The binder covered a largely hydrophobic patch on a CYTH domain-containing protein from Streptomyces, where several β-strands lie beside a helix. Valines, leucines and alanines made up much of this surface, with charged and polar side chains around them.

The target's sequence was: MIYEIERKFLVHGFVPPASATAQRVQQGYAAITEDGTEVRVRRASGRHTLTVKHGLGLTRVEVEREISAEEFDALWPATEAARLTKDRYRIPDGPHTVVVDVYGGALSGLCTAEVEFPTAEHARRYAPPAWLGEEVTGVAAYLNQSLAAHGTPRHEKTTRTHHHGL

The starting design, a helical minibinder of 78 residues, was: PDKEEMQFRSYELLFRLIYEMFADVGNIDAFEFFGKGMVKHIRQRARQGKLTLSEKRVDQLYDLVERLARNYRRENGL

Here is the predicted structure of the unmutated complex.
């Protein structure tokens, strides 16, 4: 089992470098359960995958299988309630690669960046470049399954009700 | 096919693919636990109007999970 060690940030005003190529990602969740089950289908770069994560804490099972385009299309109706699309860019930052996701559809206006690290010490020492915004590492509302099911967290939107307590 | 039938067929295919994934690694107990939990989740979402599945179709998914697990155990002497 390999643990991902990553830090996640909001990004405002992202402009892709002229040399960068977007990878279109289309994904949906057939299950996101309180007992720790996640079932995801994803299409990116002509590849299709089915991922099942199950369990809580120390007892996790994760299995992943490449599936056909026909299987992806047949499974897609099961994801109606929890879908997202994004354009993914990979931006060099010294020895690191910053993965920038520009979300579409109902999540338009959201842009995030993720950086993976070989160890927790490397993650702690990472100095985010100035173009990365607020860090949202570990904020459940910014997990992709949460974004797919619930949309952008409310505190990040201008539609928040402003009470004049006068 | 209508929207309910398409969703049902998607979940049916999903459970069969997941069964194959767990059967390949020899963990039918995890499949059954996962499958029953997922059916419970699907039922809850259908009752909330988040899915178009009827109670009858959700019951059929539950029966599918039980049948897949039972058949695996029978075939493997468990």
């Amino acid at each position: 089992m390999i643990y991902e060690i990553e830090r996640k940030f909001l990004v405002h005003g992202f402009v892709p470098p002229a040399s960068a190529t977007a990878q279109r990602v289309q994904q949906g969740y057939a299950a996101i359960t309180e007992d720790g089950t996640e079932v995801r289908v994803r299409r990116a770069s002509g590849r299709h995958t089915l991922t099942v994560k199950h369990g809580l804490g120390l007892t996790r099972v994760e299995v992943e299988r490449e599936i056909s385009a026909e299987e992806f299309d047949a499974l897609w109706p099961a994801t109606e309630a929890a879908r997202l699309t994004k354009d993914r860019y990979r931006i060099p930052d010294g020895p690191h690669t910053v993965v920038v996701d520009v979300y579409g559809g109902a999540l338009s206006g959201l842009c995030t960046a993720e950086v993976e690290f070989p160890t927790a010490e490397h993650a702690r020492r990472y100095a985010p470049p100035a173009w990365l915004g607020e860090e949202v590492t570990g904020v459940a509302a910014y997990l992709n399954q949460s974004l797919a099911a619930h949309g952008t967290p409310r505190h990040e939107k201008t539609t928040r009700t402003h009470h004049h307590g006068l | 096919p209508d929207k309910e039938e398409m969703q049902f067929r998607s979940y049916e295919l999903l459970f069969r693919l997941i069964y194959e994934m767990f059967a390949d690694v020899g963990n039918i107990d995890a499949f059954e636990f996962f499958g029953k939990g997922m059916v419970k989740h699907i039922r809850q979402r259908a009752r909330q109007g988040k899915l178009t599945l009827s109670e009858k179709r959700v019951d059929q998914l539950y029966d599918l999970v039980e049948r897949l697990a039972r058949n695996y155990r029978r075939e493997n002497g468990l």

All structures and changes in binding described here came from computation, not experiment. Each mutant carried one binder mutation and was compared with the baseline, meaning the best design up to that point.

The first mutation, Tyr11Ile, replaced a tyrosine in the binder's first helix that rested on target Ala78. Its predicted effect on binding was strongly detrimental, and the starting design remained the baseline. Isoleucine still reached Ala78, so the contacts did not explain the loss. A side chain branched next to the backbone may have fitted this spot poorly.

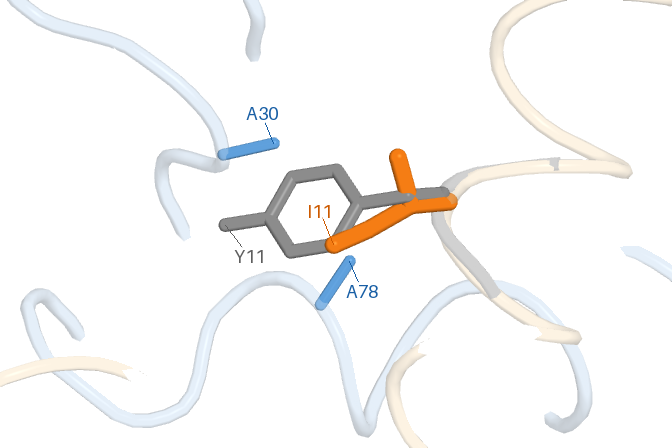
Tyr11Ile beside target Ala30 and Ala78, with the old side chain gray, the new one orange and target residues blue. Here and below, any dashes link polar atoms that lie close in one sampled model; only those that persist from model to model count as bonds in the text.

Ile18Met changed a residue that lay against Val39 and Val52 on the target's strands. With this mutation, the modelled complex seemed more tightly bound, and the mutant became the baseline. Methionine kept only the Val52 contact, which suggested that its flexible, unbranched chain offered a more comfortable fit even without Val39.

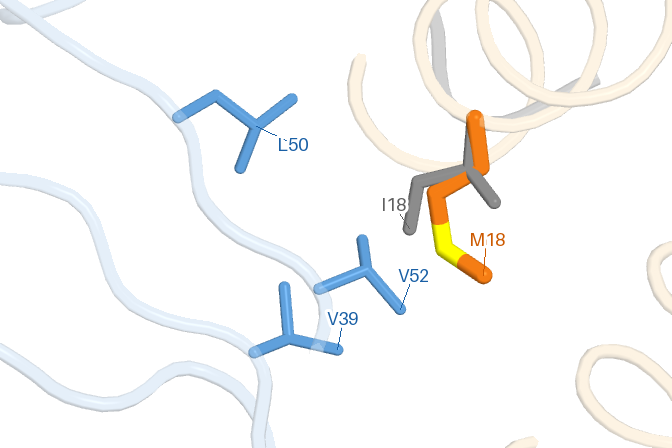
Ile18Met with target Val39, Leu50 and Val52.

Leu13Phe enlarged a leucine that touched Ala74 and Leu75 on the target's helix. It was evaluated for its effect on binding, and the computed call was unfavorable, so leucine stayed. The ring kept both neighbors and also reached target Glu71. Its bulk may have been awkward against the helix, and an acidic side chain offers little to a nonpolar ring.

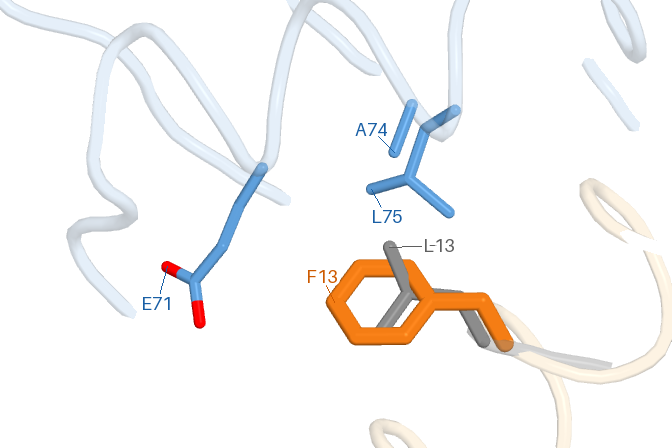
Leu13Phe with target Glu71, Ala74 and Leu75.

Ser10Thr added a methyl group to a serine that hydrogen-bonded to the backbone of target Ala74 and touched Leu75, Pro77 and Ala78. The predicted effect on binding was favorable, and the mutation joined Met18 in the baseline. Threonine retained only the Leu75 contact. Elsewhere, binder Met21 gained target Thr51, while binder Lys3 lost its salt bridge to target Glu80. The binder may have settled a little differently, but the contacts alone did not account for the gain.

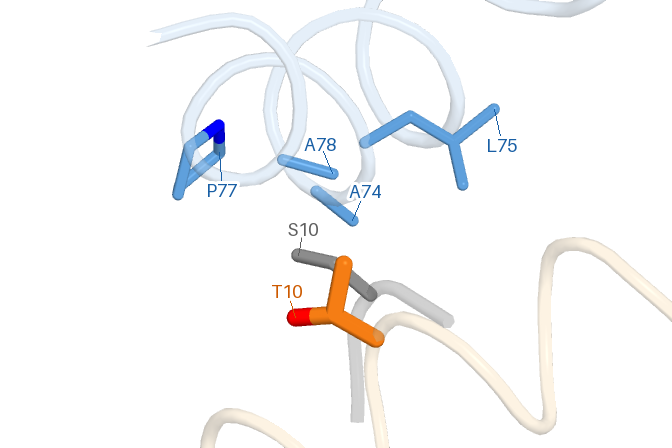
Ser10Thr with target Ala74, Leu75, Pro77 and Ala78.

Leu17Ala shortened a side chain that sat against target Leu50 and Glu71. With alanine there, the modelled complex seemed more loosely bound, and the baseline was unchanged. Alanine only grazed Leu50, binder Leu14 lost contact with that same residue, and the salt bridge from binder Glu20 to target Arg65 disappeared. Leucine probably filled the space between the target's strand and helix and steadied its own neighbors.

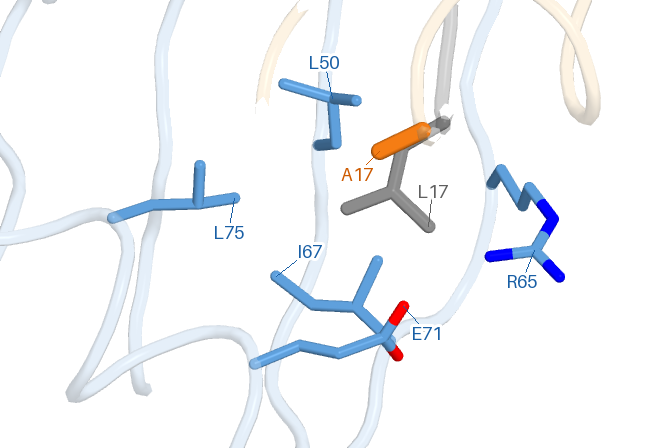
Leu17Ala with target Leu50, Arg65, Ile67, Glu71 and Leu75.

Glu20Arg reversed the charge of a residue that lay along target Arg65 and formed a salt bridge with it. The computed call on binding was neutral, and glutamate was retained. The new arginine sat close to the like-charged Arg65 but paired with target Glu71, while binder Leu17 picked up target Leu75. These gains plausibly offset the repulsion.

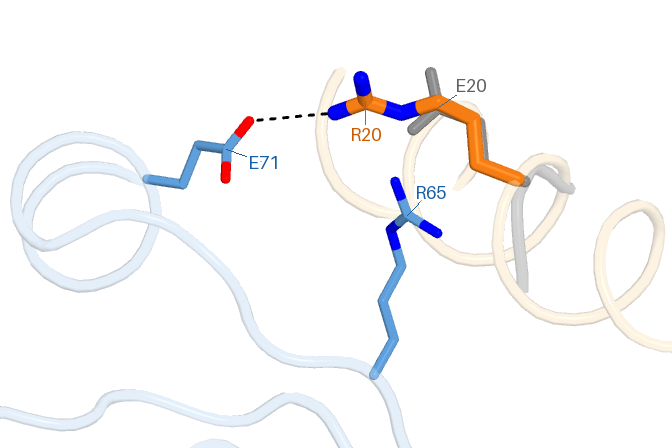
Glu20Arg with target Arg65 and Glu71.

Leu17Trp returned to the leucine beside target Leu50 and Glu71, this time with a much larger side chain. The effect on binding was predicted to be severely detrimental, and the mutant was dropped. No reliable bound arrangement emerged, so there were no new contacts to interpret. Taken with the alanine result, this suggested a space suited to something about the size of leucine.

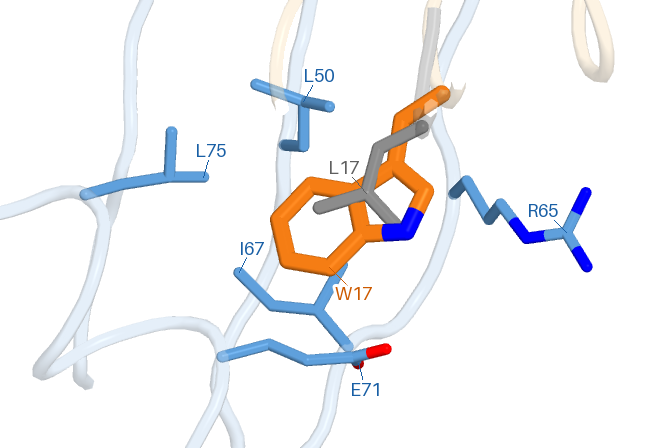
Leu17Trp with target Leu50, Arg65, Ile67, Glu71 and Leu75.

Met18Tyr put an aromatic ring in place of the methionine touching target Val52. The resulting complex seemed more loosely bound in the prediction, so methionine stayed. Tyrosine still met Val52, but binder Phe22 and Phe34 both lost their hold on it. The rigid ring probably crowded them out, whereas methionine could adapt to the site better than either tyrosine or isoleucine.

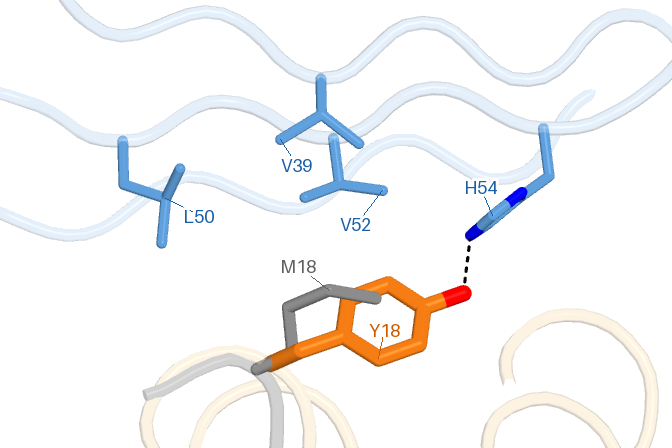
Met18Tyr with target Val39, Leu50, Val52 and His54.

Tyr11Met exchanged the tyrosine on target Ala78 for a flexible chain. When its effect on binding was computed, the call was neutral, and the baseline kept tyrosine. Methionine made only glancing contact with Ala78. The ring therefore appeared dispensable, and isoleucine's earlier penalty more likely arose from its own shape.

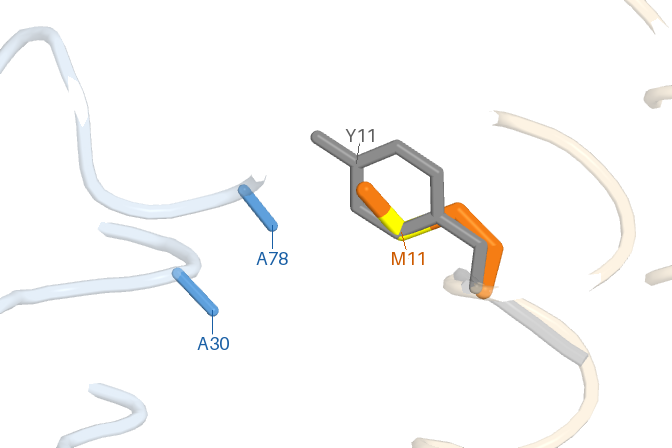
Tyr11Met with target Ala30 and Ala78.

In the binder's second helix, His41Met replaced a histidine that touched target Ala31 and Thr33 and hydrogen-bonded to the backbone of Ile32. Its predicted effect on binding was neutral, and it was not carried forward. Methionine touched Ala31 alone. The hydrogen bond may have been worth little, as often happens when water can satisfy the same groups.

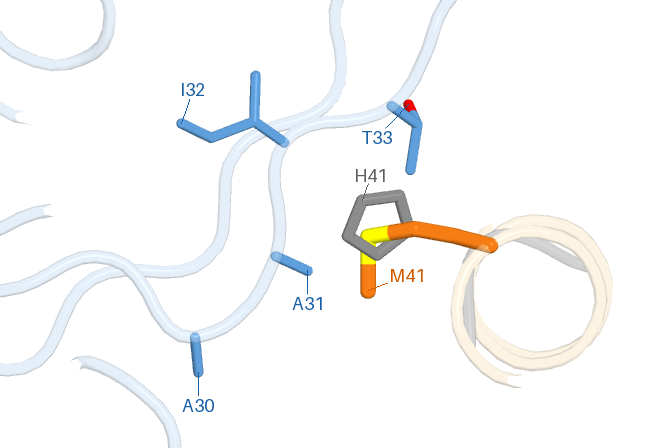
His41Met with target Ala30, Ala31, Ile32 and Thr33.

Phe22Tyr added a hydroxyl to a first-helix ring that covered target Val52 and Val63. With it, the modelled complex seemed about as tightly bound, leaving the baseline in place. Tyrosine kept Val63 and formed a hydrogen bond to target His54, but left Val52. Binder Met21 and Phe34 also lost Val52, and Met21 lost target Thr51. The polar gain apparently came at the price of nonpolar packing.

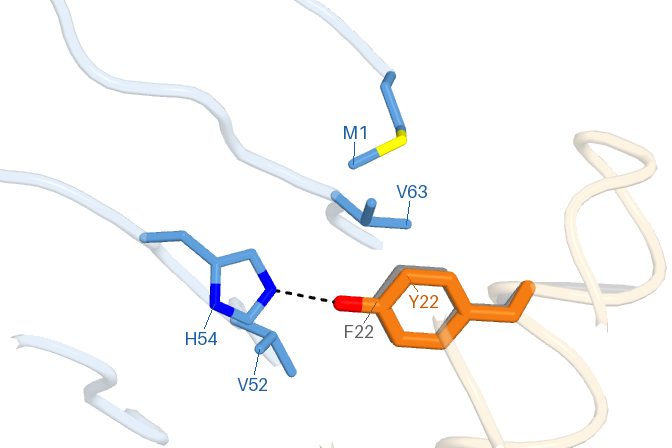
Phe22Tyr with target Met1, Val52, His54 and Val63.

Met38Val shortened a second-helix residue that reached target Ala31 and Val39. It was evaluated for binding, and the predicted call was favorable, so it entered the baseline alongside Thr10 and Met18. Valine kept Ala31 and gave up Val39, while binder His41 now nestled against target Ile32. The compact side chain may have let the second helix sit closer to that strand.

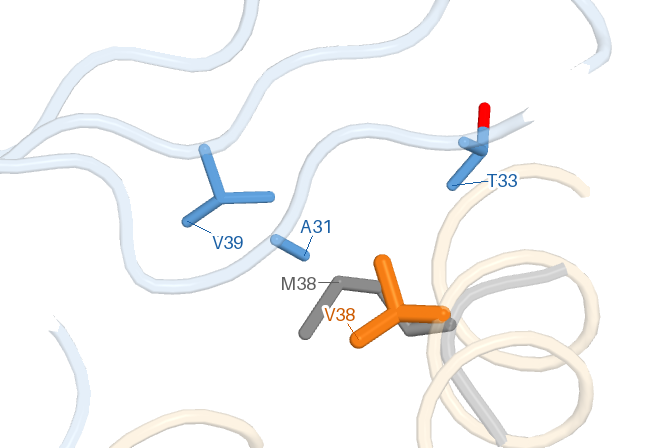
Met38Val with target Ala31, Thr33 and Val39.

Phe22Met removed the ring lying over target Val52 and Val63. The computed effect on binding was neutral, and phenylalanine remained. Methionine held on to Val52 but not Val63. Together with the tyrosine result, this suggested that the position accepted several large, mostly nonpolar side chains.

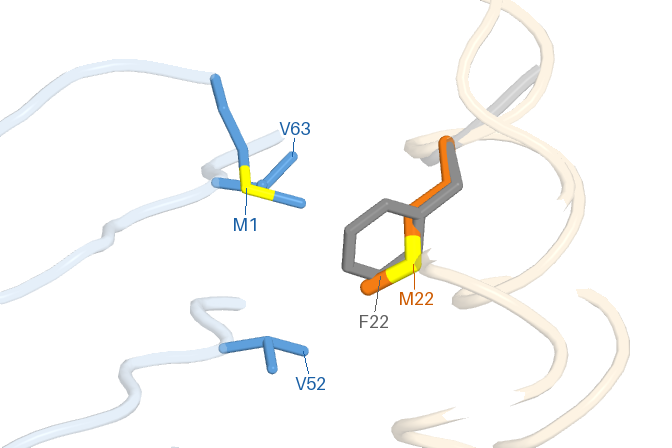
Phe22Met with target Met1, Val52 and Val63.

Asp24Gln took the charge from a first-helix residue that formed a salt bridge with target Arg65. With glutamine, the predicted complex seemed just as tightly bound, and the baseline stood. The new side chain found no lasting partner, and binder Glu20 no longer packed against Arg65, although binder Thr10 gained a hydrogen bond to the backbone of target Ala74. Either that bond compensated or the aspartate's salt bridge had contributed little.

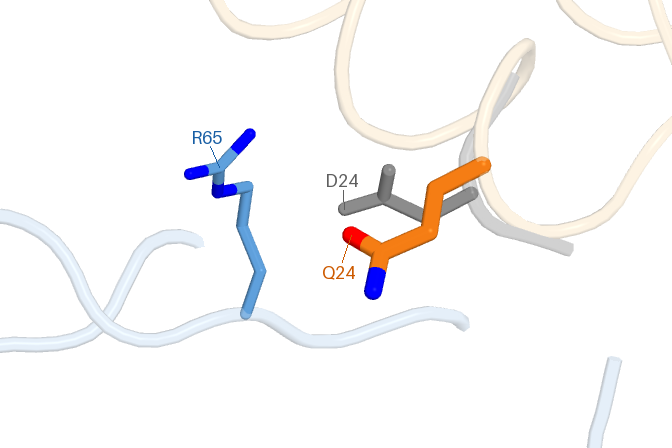
Asp24Gln with target Arg65.

Phe33Tyr altered a second-helix ring that only brushed Asp35 in a target loop. The call on its modelled binding was neutral, and the mutation was not kept. The hydroxyl formed a hydrogen bond to Asp35, which perhaps just repaid the cost of taking both groups away from water.

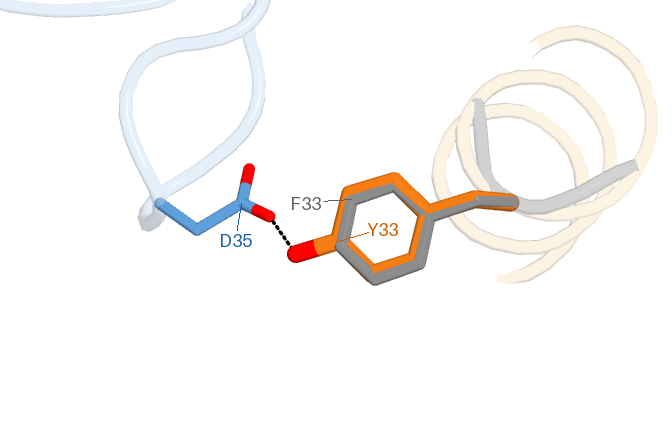
Phe33Tyr with target Asp35.

The best design overall combined Ser10Thr, Ile18Met and Met38Val. It was predicted to bind far better than the starting design, and its interface was modelled with confidence.

Its sequence was: PDKEEMQFRTYELLFRLMYEMFADVGNIDAFEFFGKGVVKHIRQRARQGKLTLSEKRVDQLYDLVERLARNYRRENGL

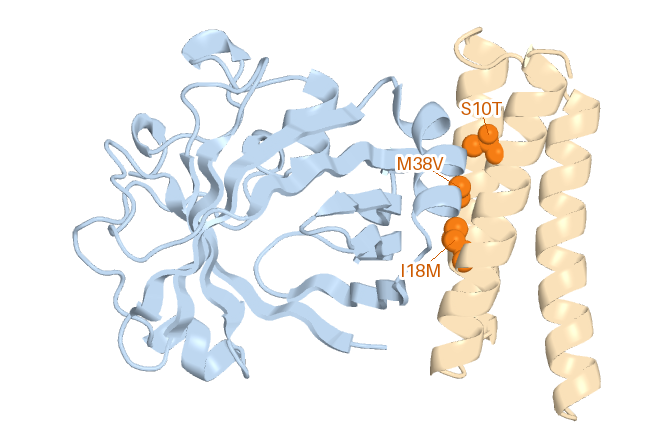
The whole final complex, with the target pale blue, the binder pale orange and the side chains changed by Ser10Thr, Ile18Met and Met38Val as orange spheres.

For this target, the predictions favored a binder whose first helix laid a nonpolar stripe across the target's helix and strands. Binder Thr10, Leu13, Leu14 and Leu17 gathered around target Leu75, with Leu14 also reaching target Val39 and Leu50. Binder Met18, Met21 and Phe22, joined by Phe34 from the second helix, surrounded target Val52. The preferred side chains were threonine over serine at binder position 10, leucine at 13 and 17, flexible methionine at 18, and compact valine at 38, facing target Ala31. Positions 14, 21 and 34 were never varied, so their importance rested on modelled contacts alone.

There was more latitude at binder position 22, which took phenylalanine, tyrosine or methionine, and at 11, which took tyrosine or methionine. Adding, removing or exchanging polar interactions at 20, 24, 33 and 41 made little predicted difference. The choices to avoid were isoleucine at 11 and tryptophan at 17 above all, followed by alanine at 17, phenylalanine at 13 and tyrosine at 18. Overall, the predictions favored side chains of suitable size and shape over extra bulk or additional hydrogen bonds.